# A nanobody against the small subunit of exodeoxyribonuclease 7

Our target is the small subunit of exodeoxyribonuclease 7 from Actinomycetes: MTPSSKDAPSTAQRAASYESARDELAEVVARLEAGGLSLDESLTLWERGEKLAAICTRFLDGARERVEQALRTAPDSGAADAGGDEPEA

Our starting binder is a nanobody of 119 residues: EVQLVESGGGLVKPGGSLRLSCAASGFTSSDYSMFWFRQAPGKEREFVSAISSSGITLYADSVKGRFTISRDNAKNSLYLQMNSLRAEDTAVYYCVTLRSTSDGTYLYWGQGTLVTVSS

In silico complex, binder last:
């Protein structure tokens, strides 16, 4: 599905989204840390920061998985502790 | 019903330390962000520190390096270790939780605990 569709972002689009989210997160953090915000502004910025942080985390986890997959030389070892690697439902 | 109870406030000399605690009850999930806000006499409440459900922390510049926020999700408890206290830290400190759902934001406040920093 994803390879033949424009529904999923490319690797380049994911990296650009990460960089944009990282940069905006830095601004949100700086504004919160500087103080001088109303309660409502502080809570609004916190919620935005959490959303941006989730974007960053999702990108970094995906990169980690790709590295781990590359380091697992061949097809699975067949000795996985839990059930299969891909319990796609 | 959700309740937040702060403790650990008191009188301390400049340079001293205090540890605030907030015991949360009435919910069984740790899927909330938790905050310390403070209100000095005659001033508006201001942000002090926050910690997300995943453990991400943030501090106001005025307290960074001196205060440390932490949480124990198993106990639904929030803590603030305050070191190198200054007279300007005198305030009522409030524990706050924030849960955002698809249709709303739910904000709960504690009663506050007084911290007085004075010679």
């Amino acid at each position: 599905m994803t390879p033949s569709s424009k529904d999923a972002p490319s690797t380049a689009q994911r990296a650009a989204s990460y960089e944009s989210a990282r940069d905006e997160l830095a601004e949100v953090v700086a504004r919160l840390e500087a103080g001088g915000l109303s309660l409502d502004e502080s809570l609004t910025l916190w919620e935005r920061g959490e959303k941006l942080a989730a974007i960053c985390t999702r990108f970094l986890d995906g990169a980690r998985e790709r590295v781990e997959q590359a380091l697992r030389t061949a097809p699975d070892s067949g000795a996985a502790d839990a059930g299969g690697d891909e319990p796609e439902a | 019903e959700v309740q937040l109870v702060e403790s650990g406030g008191g009188l301390v000399k400049p340079g001293g330390s205090l540890r605030l605690s907030c015991a949360a009850s009435g919910f069984t999930s740790s899927d909330y962000s938790m905050f310390w806000f403070r209100q000095a006499p005659g001033k508006e409440r201001e942000f002090v520190s926050a910690i997300s459900s995943s453990g991400i922390t943030l501090y106001a510049d005025s307290v960074k390096g001196r205060f440390t926020i932490s949480r124990d999700n198993a106990k639904n408890s929030l803590y603030l270790q305050m070191n190198s206290l200054r007279a300007e830290d005198t305030a009522v400190y409030y524990c706050v939780t924030l849960r955002s759902t698809s249709d709303g934001t739910y904000l709960y406040w504690g009663q506050g605990t007084l911290v007085t920093v004075s010679s």

We number each chain sequentially, without an antibody scheme. Every structure here is a computer model, and every effect on binding is predicted from those models rather than measured.

Let's look at the site. It is helical, with a hydrophobic surface made of target V29, L32, L39, L43 and W46, and acidic groups from target E33, E47 and E50. The nanobody surrounds target W46 with S33 and F35 from its first binding loop, CDR1, and A50, S52 and L58 from CDR2. Its CDR3 meets target L43 and E47, while its framework reaches target E33, L39 and S42. We make each variant from the best design so far and compare the two.

## 1. A50I and T105K

With A50I and T105K together, predicted binding is essentially unaffected. In CDR2, isoleucine rests against target W46 as alanine does. In CDR3, threonine only grazes target E47, whereas the longer, positive lysine lies against it and forms a salt bridge. That bridge brings no net gain, though we can't separate the two mutations. We keep the starting design.

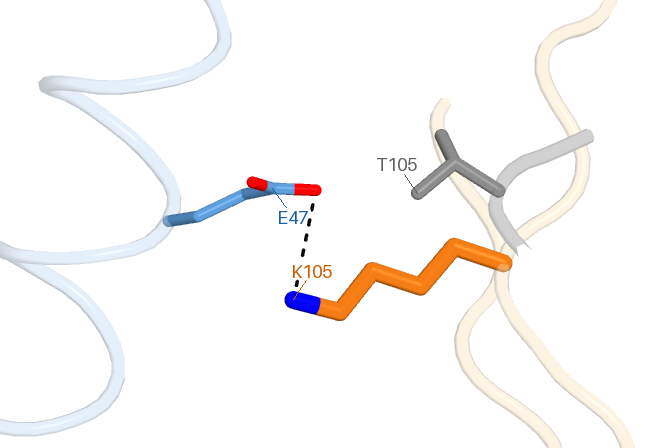
T105K beside target E47, with the old side chain in gray, the new one in orange and the target residue in blue. Throughout, dashed lines are the polar contacts of just the one model drawn; the description keeps to bonds found in a majority of the models.

## 2. I56R

The I56R substitution enhances predicted affinity for the target. This CDR2 isoleucine hardly reaches target W46 and A53, but arginine makes a salt bridge with target E50. Meanwhile, binder S33 gives up its hydrogen bond to that glutamate. A charged partner seems to suit the carboxylate better than a hydroxyl does, and we carry R56 forward.

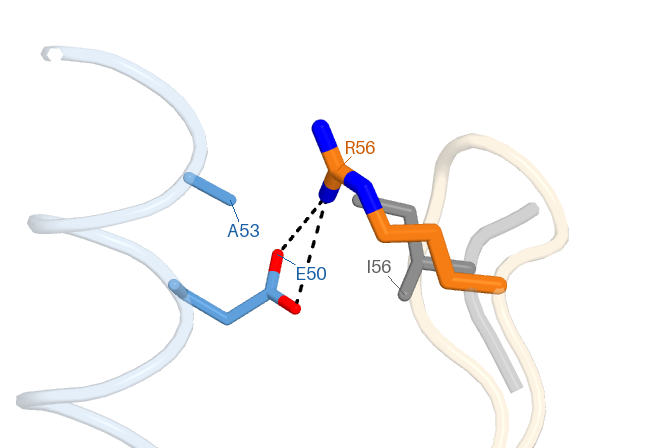
I56R with target E50 and A53.

## 3. S100P

The binder bearing S100P is predicted to perform like the best design so far. Serine in CDR3 donates a hydrogen bond to target E47. Proline has no donor and makes no lasting contact with the target, so the bond appears dispensable here. With nothing gained, we keep serine.

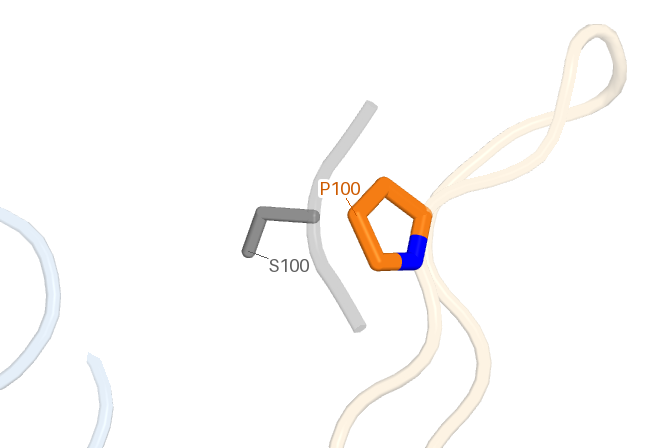
S100P, with the old binder laid onto the new pose and no target residue near enough to draw.

## 4. L58G

Should the binder carry L58G, its affinity is expected to fall sharply. Consider where this CDR2 leucine sits: against target V29, L32, E33 and W46 all at once. Glycine removes the side chain, and the nanobody can no longer be placed on the target with confidence. The likely cost is the loss of buried hydrophobic surface, perhaps along with a looser backbone. Leucine stays.

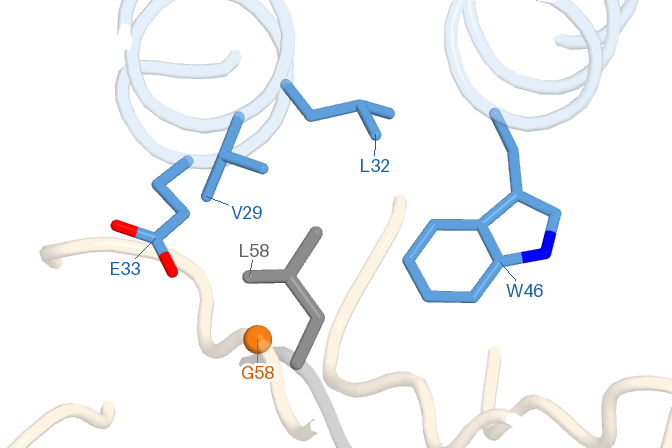
L58G among target V29, L32, E33 and W46.

## 5. T105H

When introduced into this binder, T105H has no appreciable effect on predicted binding. In the model of the best design so far, T105 now hydrogen-bonds to target E47, and histidine does the same. One polar side chain apparently stands in for another, so we stay with threonine.

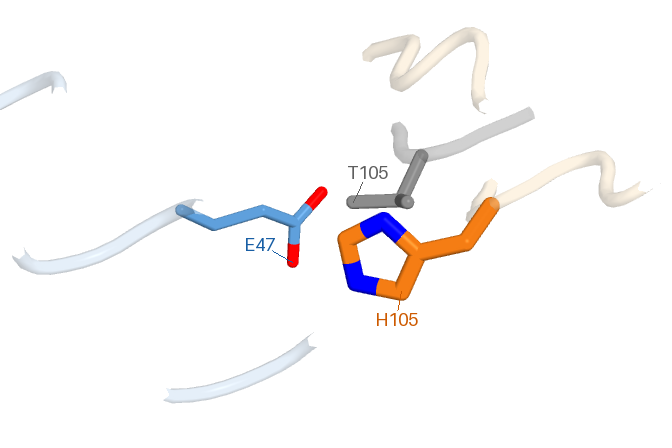
T105H next to target E47.

## 6. F35R and A50G

For the pair F35R and A50G, the computed effect is strongly unfavorable. Beforehand, binder F35 lies against target L43 and W46, and binder A50 touches the same tryptophan. Afterward, we have no reliable model of the complex. Arginine would bring a charge onto a hydrophobic surface, and glycine would take away a methyl group. Either or both could be responsible, and we keep neither.

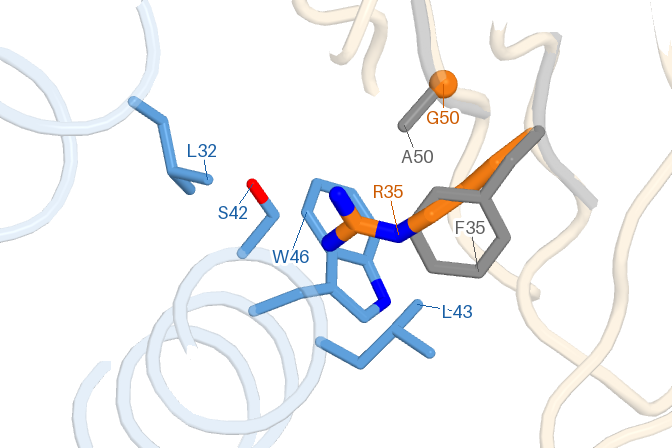
F35R and A50G laid onto the earlier design's pose, with target L32, S42, L43 and W46.

## 7. L58K

As for L58K, predicted binding suffers badly. Leucine's fit against target V29, L32, E33 and W46 gives way to an uncertain placement of the whole binder. You might expect lysine to pair with target E33, but the surroundings are mostly nonpolar, and binder K64 already serves that glutamate. A flexible, charged chain is probably a poor filler for this space, and we retain leucine.

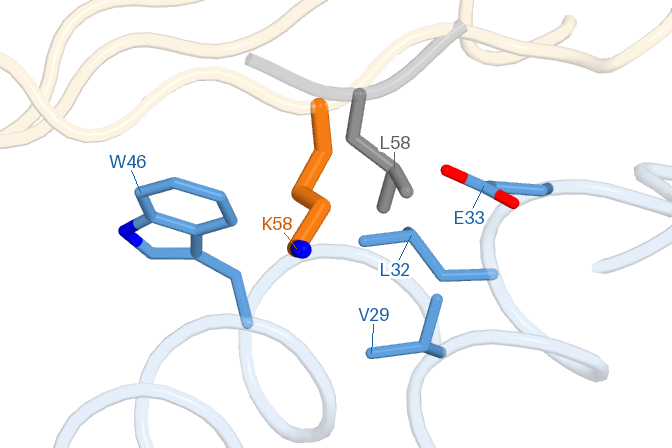
L58K with target V29, L32, E33 and W46.

## 8. T105S

The T105S substitution raises modelled affinity. Both threonine and serine hydrogen-bond to target E47, so the contacts don't explain the gain. Dropping threonine's methyl group may let CDR3 settle more comfortably, but that is conjecture. S105 joins R56 in the best design so far.

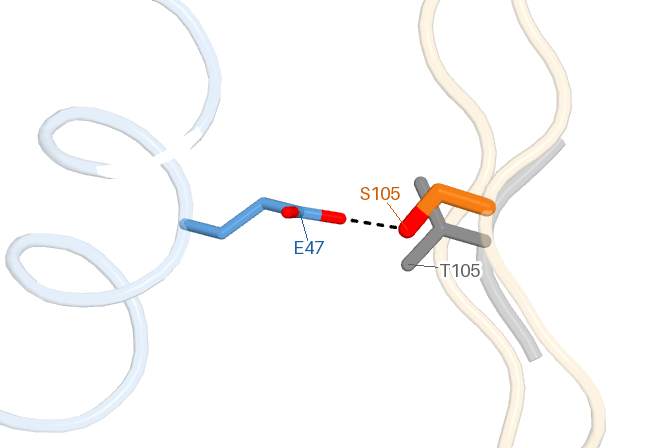
T105S beside target E47.

## 9. L58F

The binder bearing L58F is predicted to underperform the best design so far. Phenylalanine keeps leucine's contact with target V29 and W46 but loses target L32 and E33. The change also spreads: binder R56 loses its salt bridge to target E50 and its contact with target A53. Binder S33 gains a hydrogen bond to target E50, and binder Y59 a backbone hydrogen bond to target E33. The ring seems to shift the interface at a cost these bonds don't repay, so we set it aside.

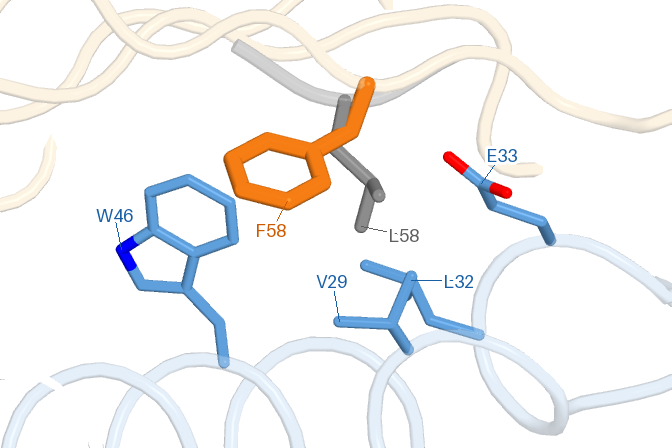
L58F among target V29, L32, E33 and W46.

## 10. A50W

If the binder carries A50W, its computed affinity drops steeply. Alanine's methyl group sits directly against target W46, and with tryptophan in its place no convincing bound arrangement emerges. The simplest reading is that so large a ring crowds the space the target's own tryptophan needs. We keep alanine.

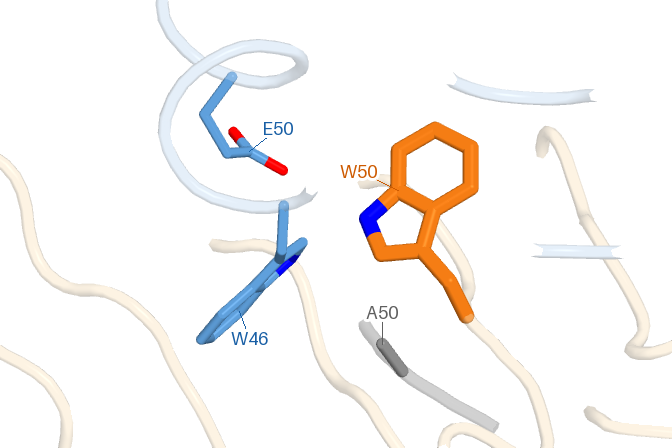
A50W with target W46 and E50.

## 11. R56N and S100H

Introduced together, R56N and S100H severely impair predicted binding. Arginine pairs with target E50 and leans on target A53, while the shorter, neutral asparagine holds on to neither. Histidine trades serine's hydrogen bond to target E47 for packing against it, and hydrogen-bonds to target E50, as binder S33 now does too. The lost salt bridge is a plausible cause, but histidine may share the blame. Neither mutation goes forward.

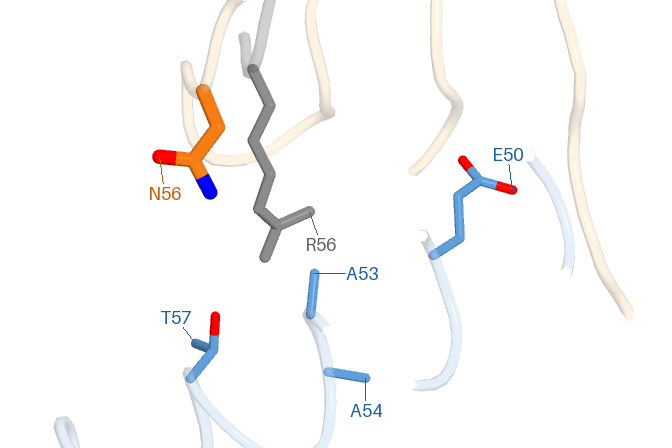
R56N with target E50, A53, A54 and T57.

## 12. S33F

Next is S33F, and its predicted effect is very unfavorable. This CDR1 serine both nestles against target W46 and hydrogen-bonds to it. Phenylalanine removes the hydroxyl and adds considerable bulk, either of which could spoil that close fit. The modelled complex is too uncertain to tell us which, and serine stays.

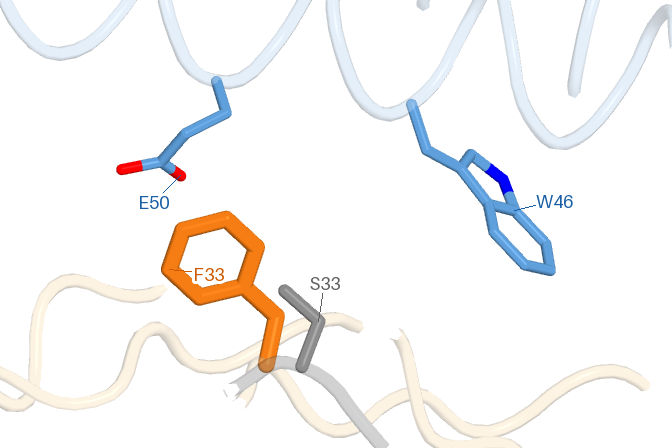
S33F beside target W46 and E50.

## 13. S52D

With S52D, modelled binding suffers greatly. Aspartate still touches target W46, as the CDR2 serine does, but it puts a negative charge close to target E50. The salt bridge from binder R56 to that glutamate also disappears. Repulsion is the natural inference, and it suggests how a mutation can keep its own contact while upsetting a neighbor's. We keep serine.

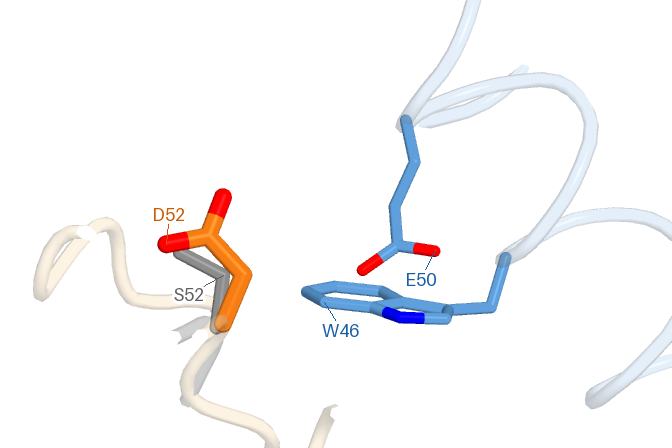
S52D with target W46 and E50.

## 14. Y59R

The Y59R substitution is about neutral for predicted affinity. Tyrosine and arginine alike only brush target E33 from this CDR2 position, and no salt bridge forms. Positive charge near an acidic residue is apparently not enough on its own. We leave tyrosine in place.

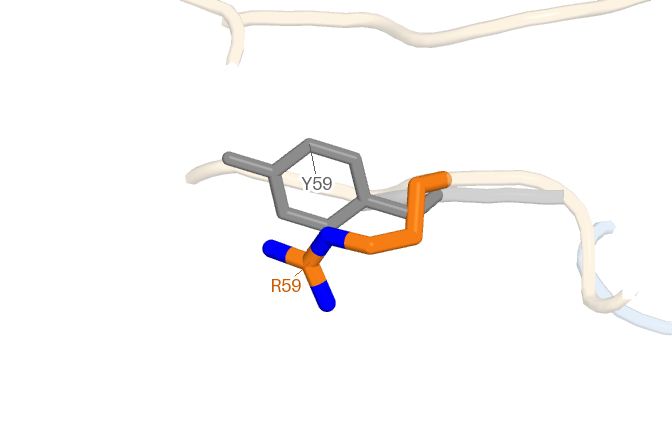
Y59R, with no target residue close enough to be drawn.

## 15. F35L and I51A

The binder bearing F35L and I51A is predicted to outperform the best design so far. In CDR1, leucine preserves phenylalanine's contact with target W46 but lets go of target L43. In CDR2, position 51 has only a glancing contact with target W46, before and after. Smaller hydrophobic side chains may ease the fit, but the contacts offer no clear reason, and we can't credit either mutation alone. We carry both forward.

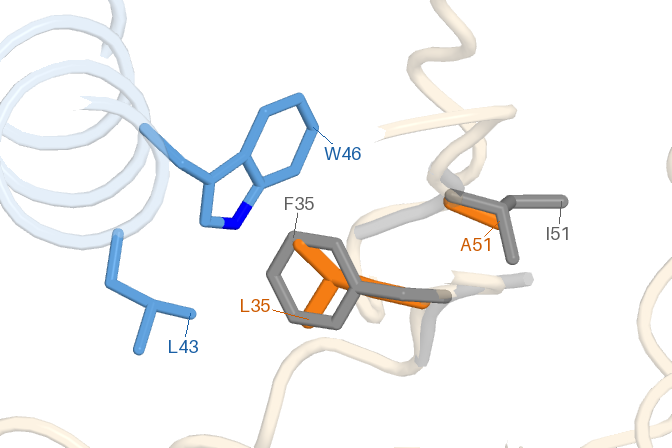
F35L and I51A with target L43 and W46.

## 16. S33Q and S100H

Should the binder carry S33Q and S100H, its affinity is expected to fall a long way. Glutamine keeps serine's hydrogen bond and packing with target W46, and also presses against target E50. At binder position 100, histidine loses the hydrogen bond to target E47 and finds no stable partner. Proline loses that bond without a predicted penalty, so the bulk of glutamine or histidine seems a likelier cause. We take neither.

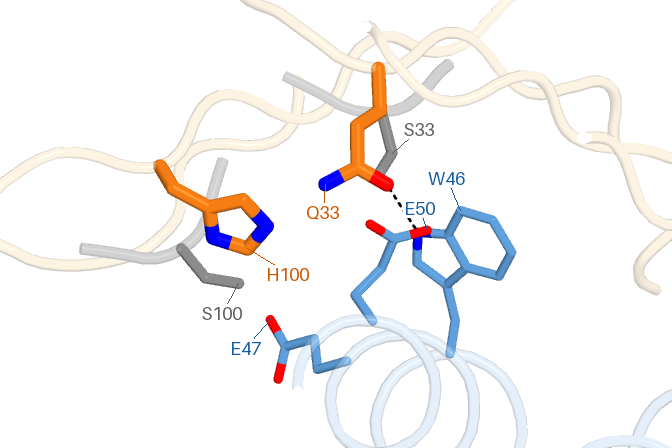
S33Q and S100H with target W46, E47 and E50.

## 17. A50F

Placed in this binder, A50F greatly weakens predicted binding. Where alanine tucks against target W46, phenylalanine leaves us without a trustworthy picture of the complex. Recall that isoleucine is tolerated here alongside T105K. There seems to be room for some growth, then, but not for an aromatic ring. Alanine stays.

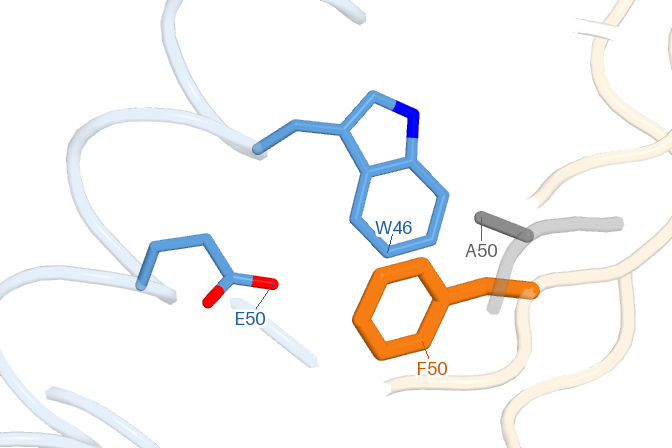
A50F next to target W46 and E50.

## 18. L58Y

For L58Y, the computed effect on binding is unfavorable. Like phenylalanine, tyrosine touches target V29 and W46 but gives up leucine's contacts with target L32 and E33. Binder Y59 again gains a backbone hydrogen bond to target E33. A flat ring appears to fill this space better than glycine or lysine, yet less well than the branched leucine, which we keep.

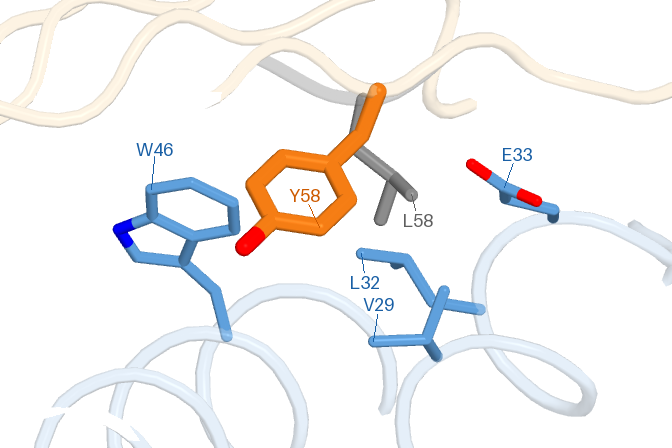
L58Y among target V29, L32, E33 and W46.

## 19. A50W

When we return to A50W, now alongside binder L35 and A51, predicted binding again suffers heavily. Alanine touches only target W46, whereas tryptophan also reaches target G49 and E50, hydrogen-bonding to the latter. Binder S33 bonds to that glutamate too, and binder R45 and L98 gain contacts with target L39 and W46, respectively. But binder R56 loses its salt bridge, and binder L58 comes away from target W46. The added contacts seem to displace more valuable ones, so we keep alanine.

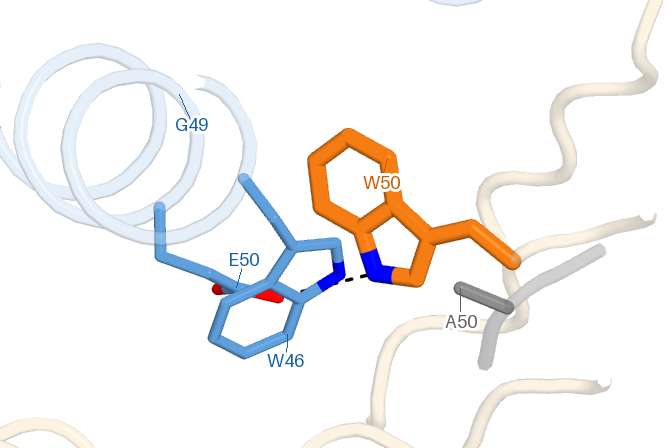
A50W with target W46, G49 and E50.

## What this target wants from a binder

The best design overall is variant 15, which carries F35L, I51A, I56R and T105S: EVQLVESGGGLVKPGGSLRLSCAASGFTSSDYSMLWFRQAPGKEREFVSAASSSGRTLYADSVKGRFTISRDNAKNSLYLQMNSLRAEDTAVYYCVTLRSTSDGSYLYWGQGTLVTVSS

It is predicted to bind far better than the starting design, with moderate confidence in the modelled interface.

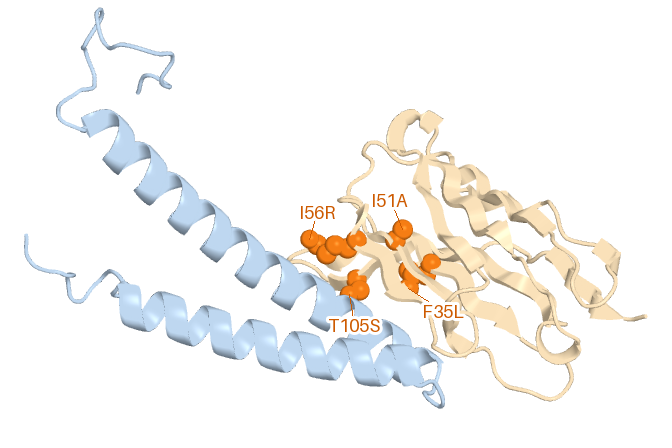
The whole final complex, with the target in pale blue, the binder in pale orange and side chains that differ from the start as orange spheres.

So what do the predictions favor? First, a close fit around target W46, with serine at binder position 33, a compact nonpolar residue at 50, and leucine at 58 reaching across to target V29 and L32. Binder position 35 does well with a hydrophobic side chain, best as leucine in company with A51.

Second, they favor well-placed partners for the glutamates: arginine at binder position 56 for target E50, and serine at binder position 105 for target E47. Binder positions 59 and 100 each tolerate a substitution, though both variants containing H100 fare poorly.

The framework supplies contacts that these variants leave untested. Binder F37 and W109 cover target L39, binder F47 meets target L32, and binder D61 and K64 engage target E33.

Finally, the predictions argue against aromatic rings at binder positions 33, 50 and 58, glycine or lysine at 58, and a negative charge at 52. They favor preserving the fit around target W46 and the salt bridge to target E50 over simply adding contacts.